# Designing a nanobody against a DUF4325 domain-containing protein

The target, a bacterial DUF4325 domain-containing protein: MIIQLNKFGTTLTSRQDGKEACNAYSSTLGSVADNEEIKIDFDGVVTFTPSWADEFITPILKIYGNRVKLMSTNNPSVNATLKLLAKIG

The starting nanobody, numbered sequentially along its chain: QVQLVESGGGSVQAGGSLRLSCVASGDIDSFLLLGWFRQAPGKEREGVAALSRFLKSTYYADSVKGRFTVSLDNAKNTVYLQMNSLKPEDTALYYCAASDTPSSEELDPGLYNYWGQGTQVTVSA

A model of the two together, with the target as the first chain:
Amino acid sequence: MIIQLNKFGTTLTSRQDGKEACNAYSSTLGSVADNEEIKIDFDGVVTFTPSWADEFITPILKIYGNRVKLMSTNNPSVNATLKLLAKIG
Amino acid sequence: QVQLVESGGGSVQAGGSLRLSCVASGDIDSFLLLGWFRQAPGKEREGVAALSRFLKSTYYADSVKGRFTVSLDNAKNTVYLQMNSLKPEDTALYYCAASDTPSSEELDPGLYNYWGQGTQVTVSA
């Protein structure tokens, strides 16, 4: 399964929007097979903040663990957010 | 400017153990991926083990699963590779590497930007 974050917009900044995006995607996530990987696709994302990411990605990591993968990106906003969340978690 | 310095290589008999260390001169928190790679004479460099700091996940080549363990000590800015049940085919120059970007191909050397100079591991029959 590939989750294209740009389906939620290019400026992913609000905690509330991240929570709503996670809730909206929950039924699709429920259909993931036991050994199926979940890949996060950052393509098209311009701004990505810890608040939005913590409401969307963090719950998915808690449920699916090692099945979650991150697709490559050179976006500095994404990389800074991931580094911060890695430090806090 | 980040430098990676490997240590802990040496010669052991088959069935033995070694622990490799990789010390980062900068803040290891600036990396999302930390990995170990190896190159035997006449072969291409291959991924051995990797750790994703954000995902808190570890990845291993099939040839080393169950025998090798990658770990991170943030306080010491150090990545470890514990190598158990060593075999002659594990003989290689071992490299520490790091990336400041995410990747779903954690064992692909082409996705790593920072490299150590390597430490030799030799396993005799």

All structures and outcomes here are model predictions, and none has been checked by experiment.

Step 1. The nanobody receives glutamate in place of Arg53 and leucine in place of Phe54, both in CDR2. Predicted binding is greatly reduced. Originally, Arg53 rests against the target's Ala86, while Phe54 covers its hydrophobic Ile57, Leu61, Leu70, Leu82, Leu85 and Ala86. The mutant cannot be placed reliably, so neither the charge reversal nor the lost ring can be singled out.

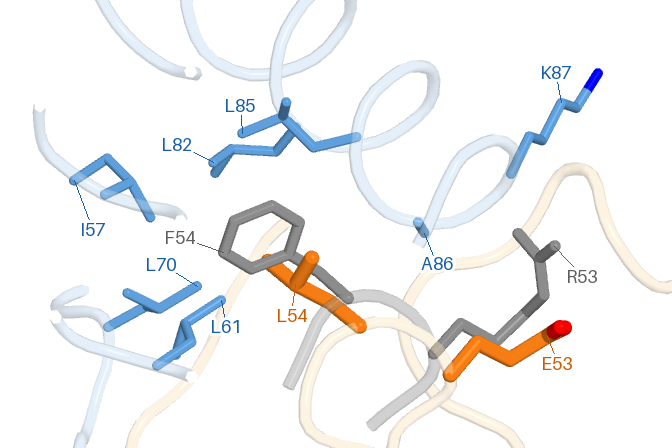
Glutamate at 53 and leucine at 54 near target Leu70, Leu82 and Ala86, with old side chains gray, new ones orange and target residues blue. In every panel, a dashed line is a polar contact in that particular model; only those that persist from model to model count as bonds in the text.

Step 2. Leucine in place of Phe54 now accompanies serine in place of Thr101, in CDR3. The design is predicted to bind much worse. Ser101 hydrogen-bonds to the target's Asn79, but Leu54 falls short of its Ile57, and hydrogen bonds to its Lys83 and Ser72 disappear. Leucine may be too small for this patch, and a new salt bridge from binder Asp100 to target Lys83 does not compensate.

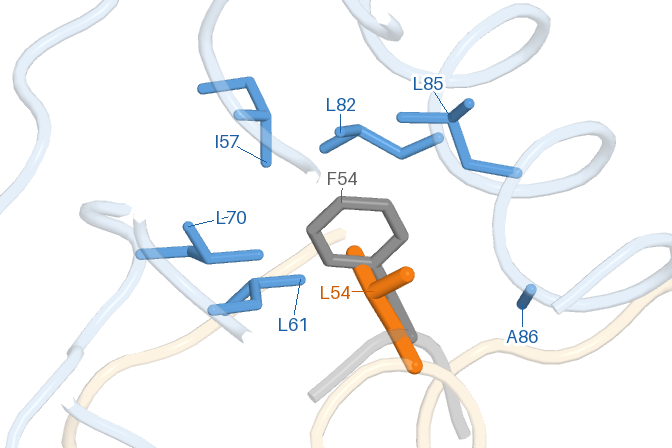
Leucine in place of Phe54, with target Ile57, Leu61, Leu70 and Leu82.

Step 3. With valine in place of Tyr59 and phenylalanine in place of Thr101, the modelled interface deteriorates. Either residue at 59 only grazes the target's Lys69, while Phe101 keeps target Asn79 and adds Asn74. These contacts leave the decline unexplained.

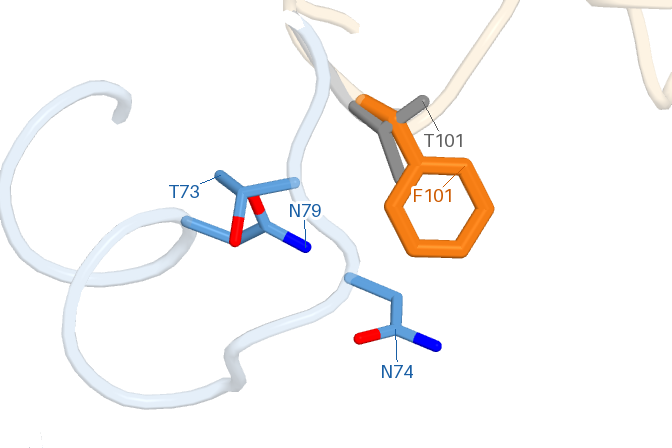
Phenylalanine in place of Thr101, with target Thr73, Asn74 and Asn79.

Step 4. Serine in place of Asp29, in CDR1, with valine in place of Pro102, is computed to be unfavorable. Ser29 still leans on the target's Lys87. Val102 retains target Leu70 and Leu82 but loses Thr73, and binder Glu106 gives up its salt bridge to target Lys69. Proline's rigid ring may help hold CDR3 in position.

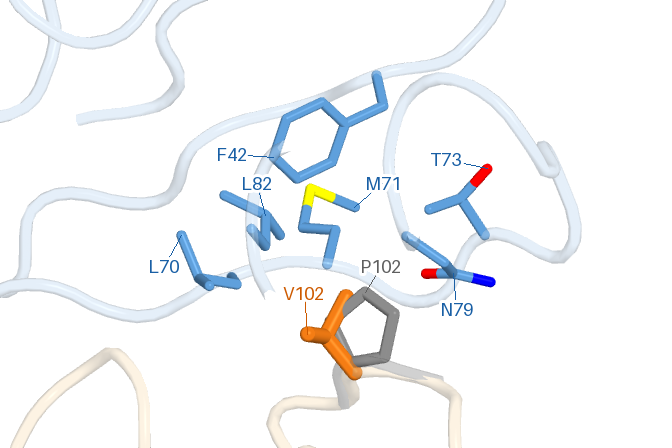
Valine in place of Pro102, with target Leu70, Thr73 and Leu82.

Step 5. For aspartate in place of Phe54 and isoleucine in place of Leu55, the predicted effect is strongly negative. No dependable binding mode emerges. Leu55 originally lies against the target's Val68 and Leu70, and isoleucine is similarly nonpolar. The likelier cause is Asp54, since burying a charge among leucines is costly.

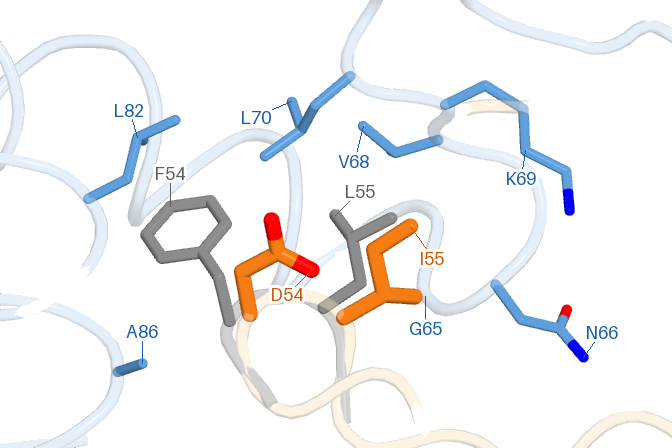
Aspartate at 54 and isoleucine at 55, with target Val68, Leu70 and Leu82.

Step 6. Tyrosine in place of Leu55 and asparagine in place of Asp100 sharply reduce predicted binding. Again the arrangement of the complex is uncertain. Tyrosine may be too bulky beside the target's Val68 and Leu70, though Asn100 also removes a negative charge near its Lys83. The starting design remains the incumbent.

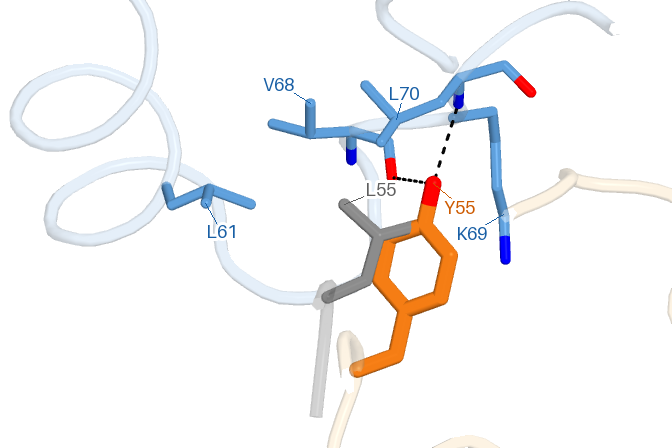
Tyrosine in place of Leu55, with target Val68, Lys69 and Leu70.

Step 7. With leucine in place of Arg53 and proline in place of Ser104, predicted binding is improved. Leu53 only brushes the target's Ala86, whose backbone now accepts a hydrogen bond from binder Lys56. Pro104 trades serine's backbone hydrogen bond with target Leu70 for packing along Leu70, Met71 and Ser72, and binder Ser103 loses its bond to that serine. Better packing or a stiffer loop may outweigh these losses. Both mutations enter the incumbent.

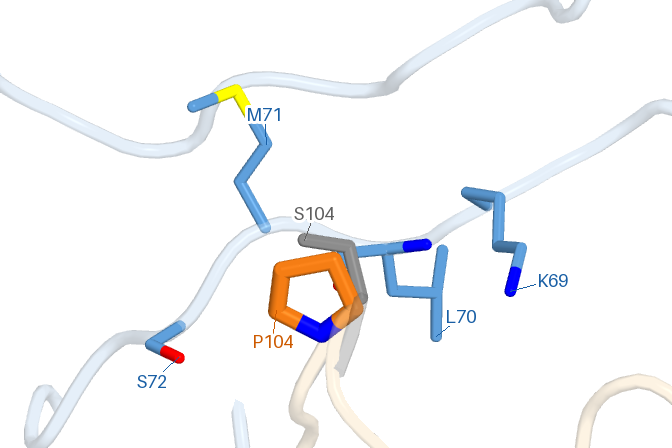
Proline in place of Ser104, with target Leu70, Met71 and Ser72.

Step 8. Threonine in place of Pro102, with serine back in place of Pro104, is predicted to bind worse than the incumbent. Thr102 gains a backbone hydrogen bond to the target's Asn79 but loses its Thr73. Ser104 recovers the bond with target Leu70 while surrendering proline's packing. Together, the prolines seem worth more than these hydrogen bonds.

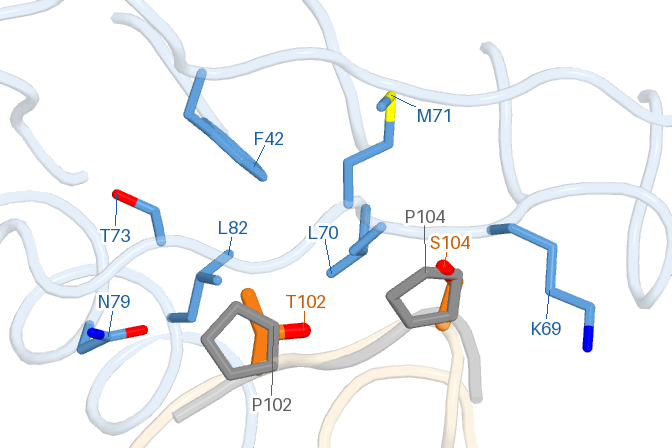
Threonine at 102 and serine at 104, with target Leu70, Met71, Thr73 and Asn79.

Step 9. The mutations are phenylalanine in place of Leu53 and histidine in place of Pro102, and the modelled interface deteriorates. Position 53 stays marginal beside the target's Ala86. His102 keeps target Leu70 but loses Thr73 and Leu82, suggesting that its larger, polar ring fits poorly.

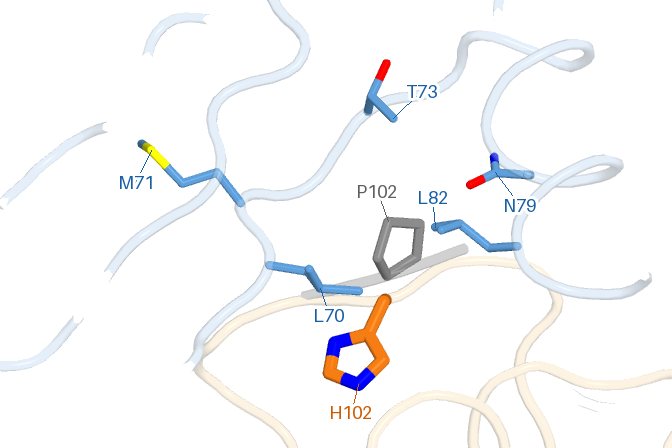
Histidine in place of Pro102, with target Leu70, Thr73 and Leu82.

Step 10. Serine in place of Asp27 and threonine in place of Leu55 have a negative predicted effect. Ser27 cannot keep aspartate's salt bridge to the target's Lys87, and Thr55 leaves target Val68 and Leu70 for Leu61. Either the lost charge pair or the altered hydrophobic packing could be responsible.

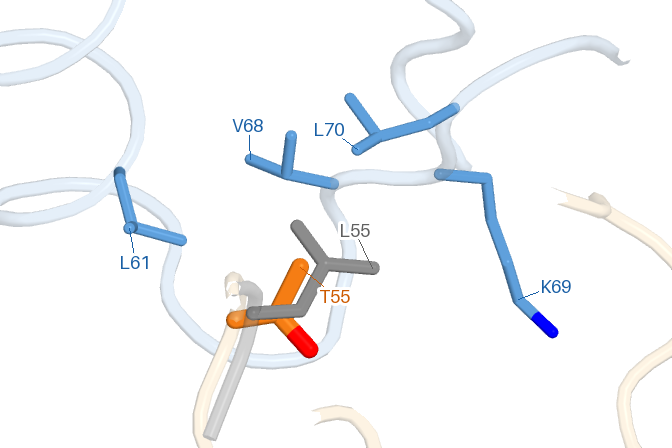
Threonine in place of Leu55, with target Leu61, Val68 and Leu70.

Step 11. Valine in place of Phe54 and isoleucine in place of Pro102 are computed to be highly unfavorable. Val54 reaches only the target's Leu70 and Leu82, leaving much of the hydrophobic patch uncovered. Ile102 loses target Thr73, though its backbone bonds to Asn79. Nonpolar character alone appears insufficient at either position.

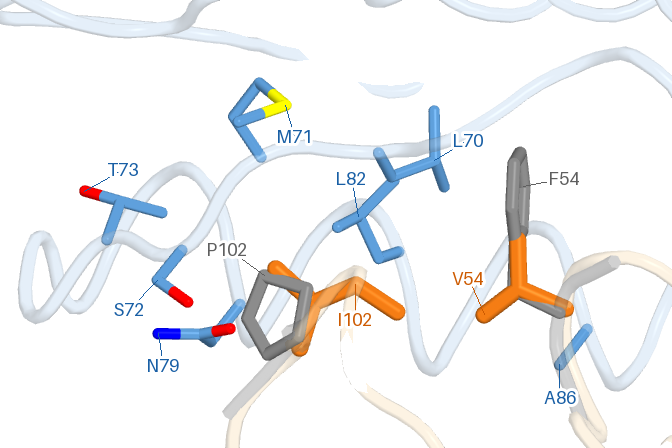
Valine at 54 and isoleucine at 102, with target Leu70, Thr73, Leu82 and Ala86.

Step 12. With aspartate in place of Ser30 and glutamine in place of Thr101, the modelled interface improves. Asp30 preserves the backbone hydrogen bond to the target's Lys83 and adds a salt bridge to its Lys87. The longer Gln101 settles against target Asn74, which threonine only skimmed, and binder Leu32 gains target Asn79. Both mutations plausibly suit their polar surroundings, and both join the incumbent.

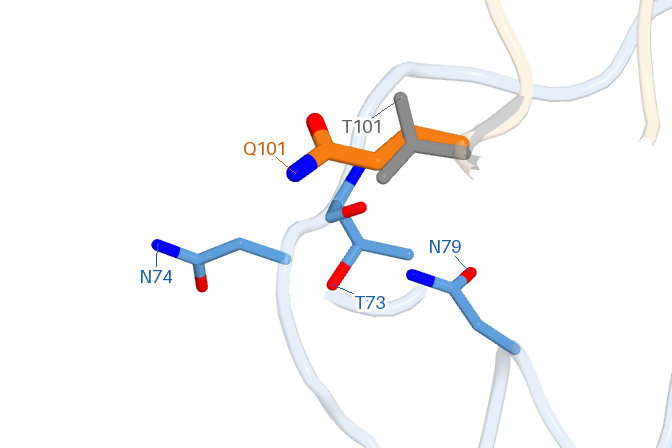
Glutamine in place of Thr101, with target Thr73, Asn74 and Asn79.

Step 13. Serine in place of Asp29 returns, now with glutamate in place of Leu111, and the predicted effect is positive. Ser29 still touches the target's Lys87. Glu111 makes glancing contact with target Ser72, while binder Pro102 loses a backbone hydrogen bond to that residue. The contacts offer no clear reason for the gain. This design becomes the incumbent.

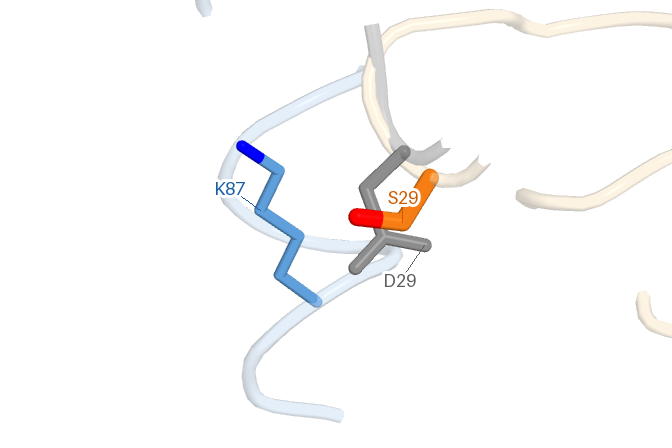
Serine in place of Asp29, with target Lys87.

Step 14. With phenylalanine in place of both Leu53 and Tyr59, predicted binding falls steeply. These positions remain peripheral, near the target's Ala86 and Lys69 respectively. Binder Leu32 loses target Asn79, but that hardly accounts for so large a drop.

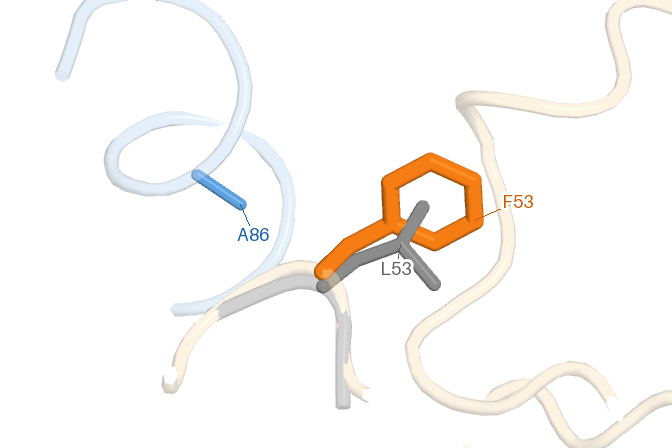
Phenylalanine in place of Leu53, with target Ala86.

Step 15. A design with methionine in place of Leu32 and phenylalanine in place of Pro104 is predicted to bind far worse. Met32 holds the target's Leu82 and Lys83 but loses Asn79, and binder Ser29 leaves target Lys87. Phe104 reaches target Lys39, Lys69 and Met71 and forms a backbone hydrogen bond with Leu70. Its wider reach may not make up for a looser CDR3 or a shifted CDR1.

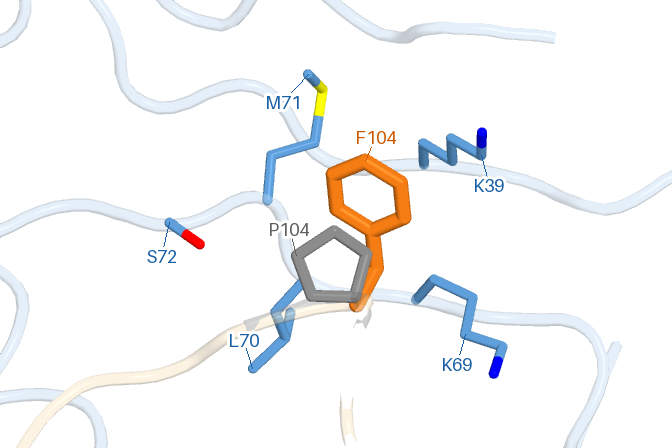
Phenylalanine in place of Pro104, with target Lys39, Lys69 and Met71.

Step 16. Threonine in place of Asp30 and isoleucine in place of Pro102 reduce predicted binding. Thr30 forfeits the salt bridge to the target's Lys87, Ile102 again loses its Thr73, and binder Glu106 parts from target Lys69. New hydrogen bonds to target Ser72, Asn79 and Lys83 apparently cannot offset this.

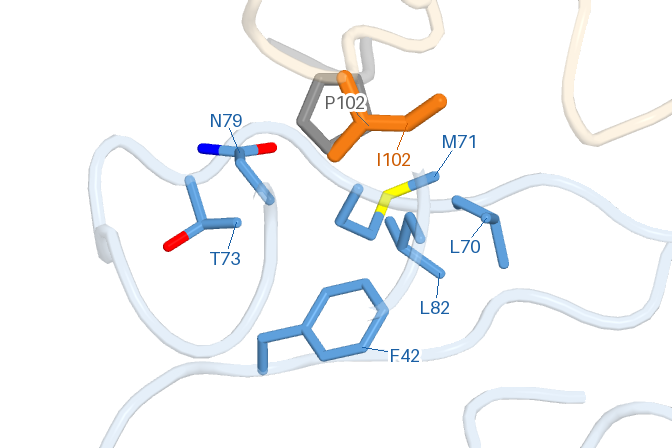
Isoleucine in place of Pro102, with target Leu70, Thr73, Asn79 and Leu82.

The best design is the incumbent from step 13, carrying Ser29, Asp30, Leu53, Gln101, Pro104 and Glu111. It is predicted to bind far better than the start, with a confidently modelled interface.

Its sequence: QVQLVESGGGSVQAGGSLRLSCVASGDISDFLLLGWFRQAPGKEREGVAALSLFLKSTYYADSVKGRFTVSLDNAKNTVYLQMNSLKPEDTALYYCAASDQPSPEELDPGEYNYWGQGTQVTVSA

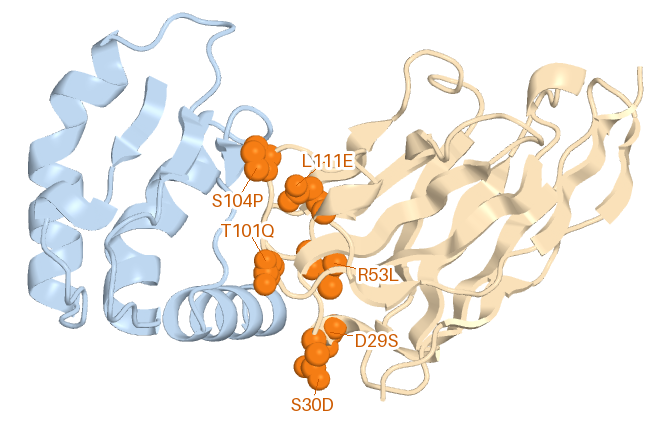
The final complex, with the target pale blue, the nanobody pale orange and side chains that differ from the start as orange spheres.

What does this target want? Mutations came in pairs, so each preference is an inference. The predictions favor nonpolar cover for the target's Ile57, Val68, Leu70, Leu82, Leu85 and Ala86, supplied by an aromatic ring at binder position 54 and leucines at 32 and 55. In CDR3, they favor proline at 102, against target Leu70, Thr73 and Leu82, and at 104, against target Leu70 and Met71. Around this core, they favor acidic binder residues at 30 and 106, facing target Lys87 and Lys69, along with binder Gln101 beside target Asn74 and binder Lys56 bonding to the backbone of target Ala86.

The predictions argue against shrinking or charging binder position 54, replacing Leu55 or either proline, and putting phenylalanine at 53. They also discourage trading snug packing and salt bridges for extra hydrogen bonds.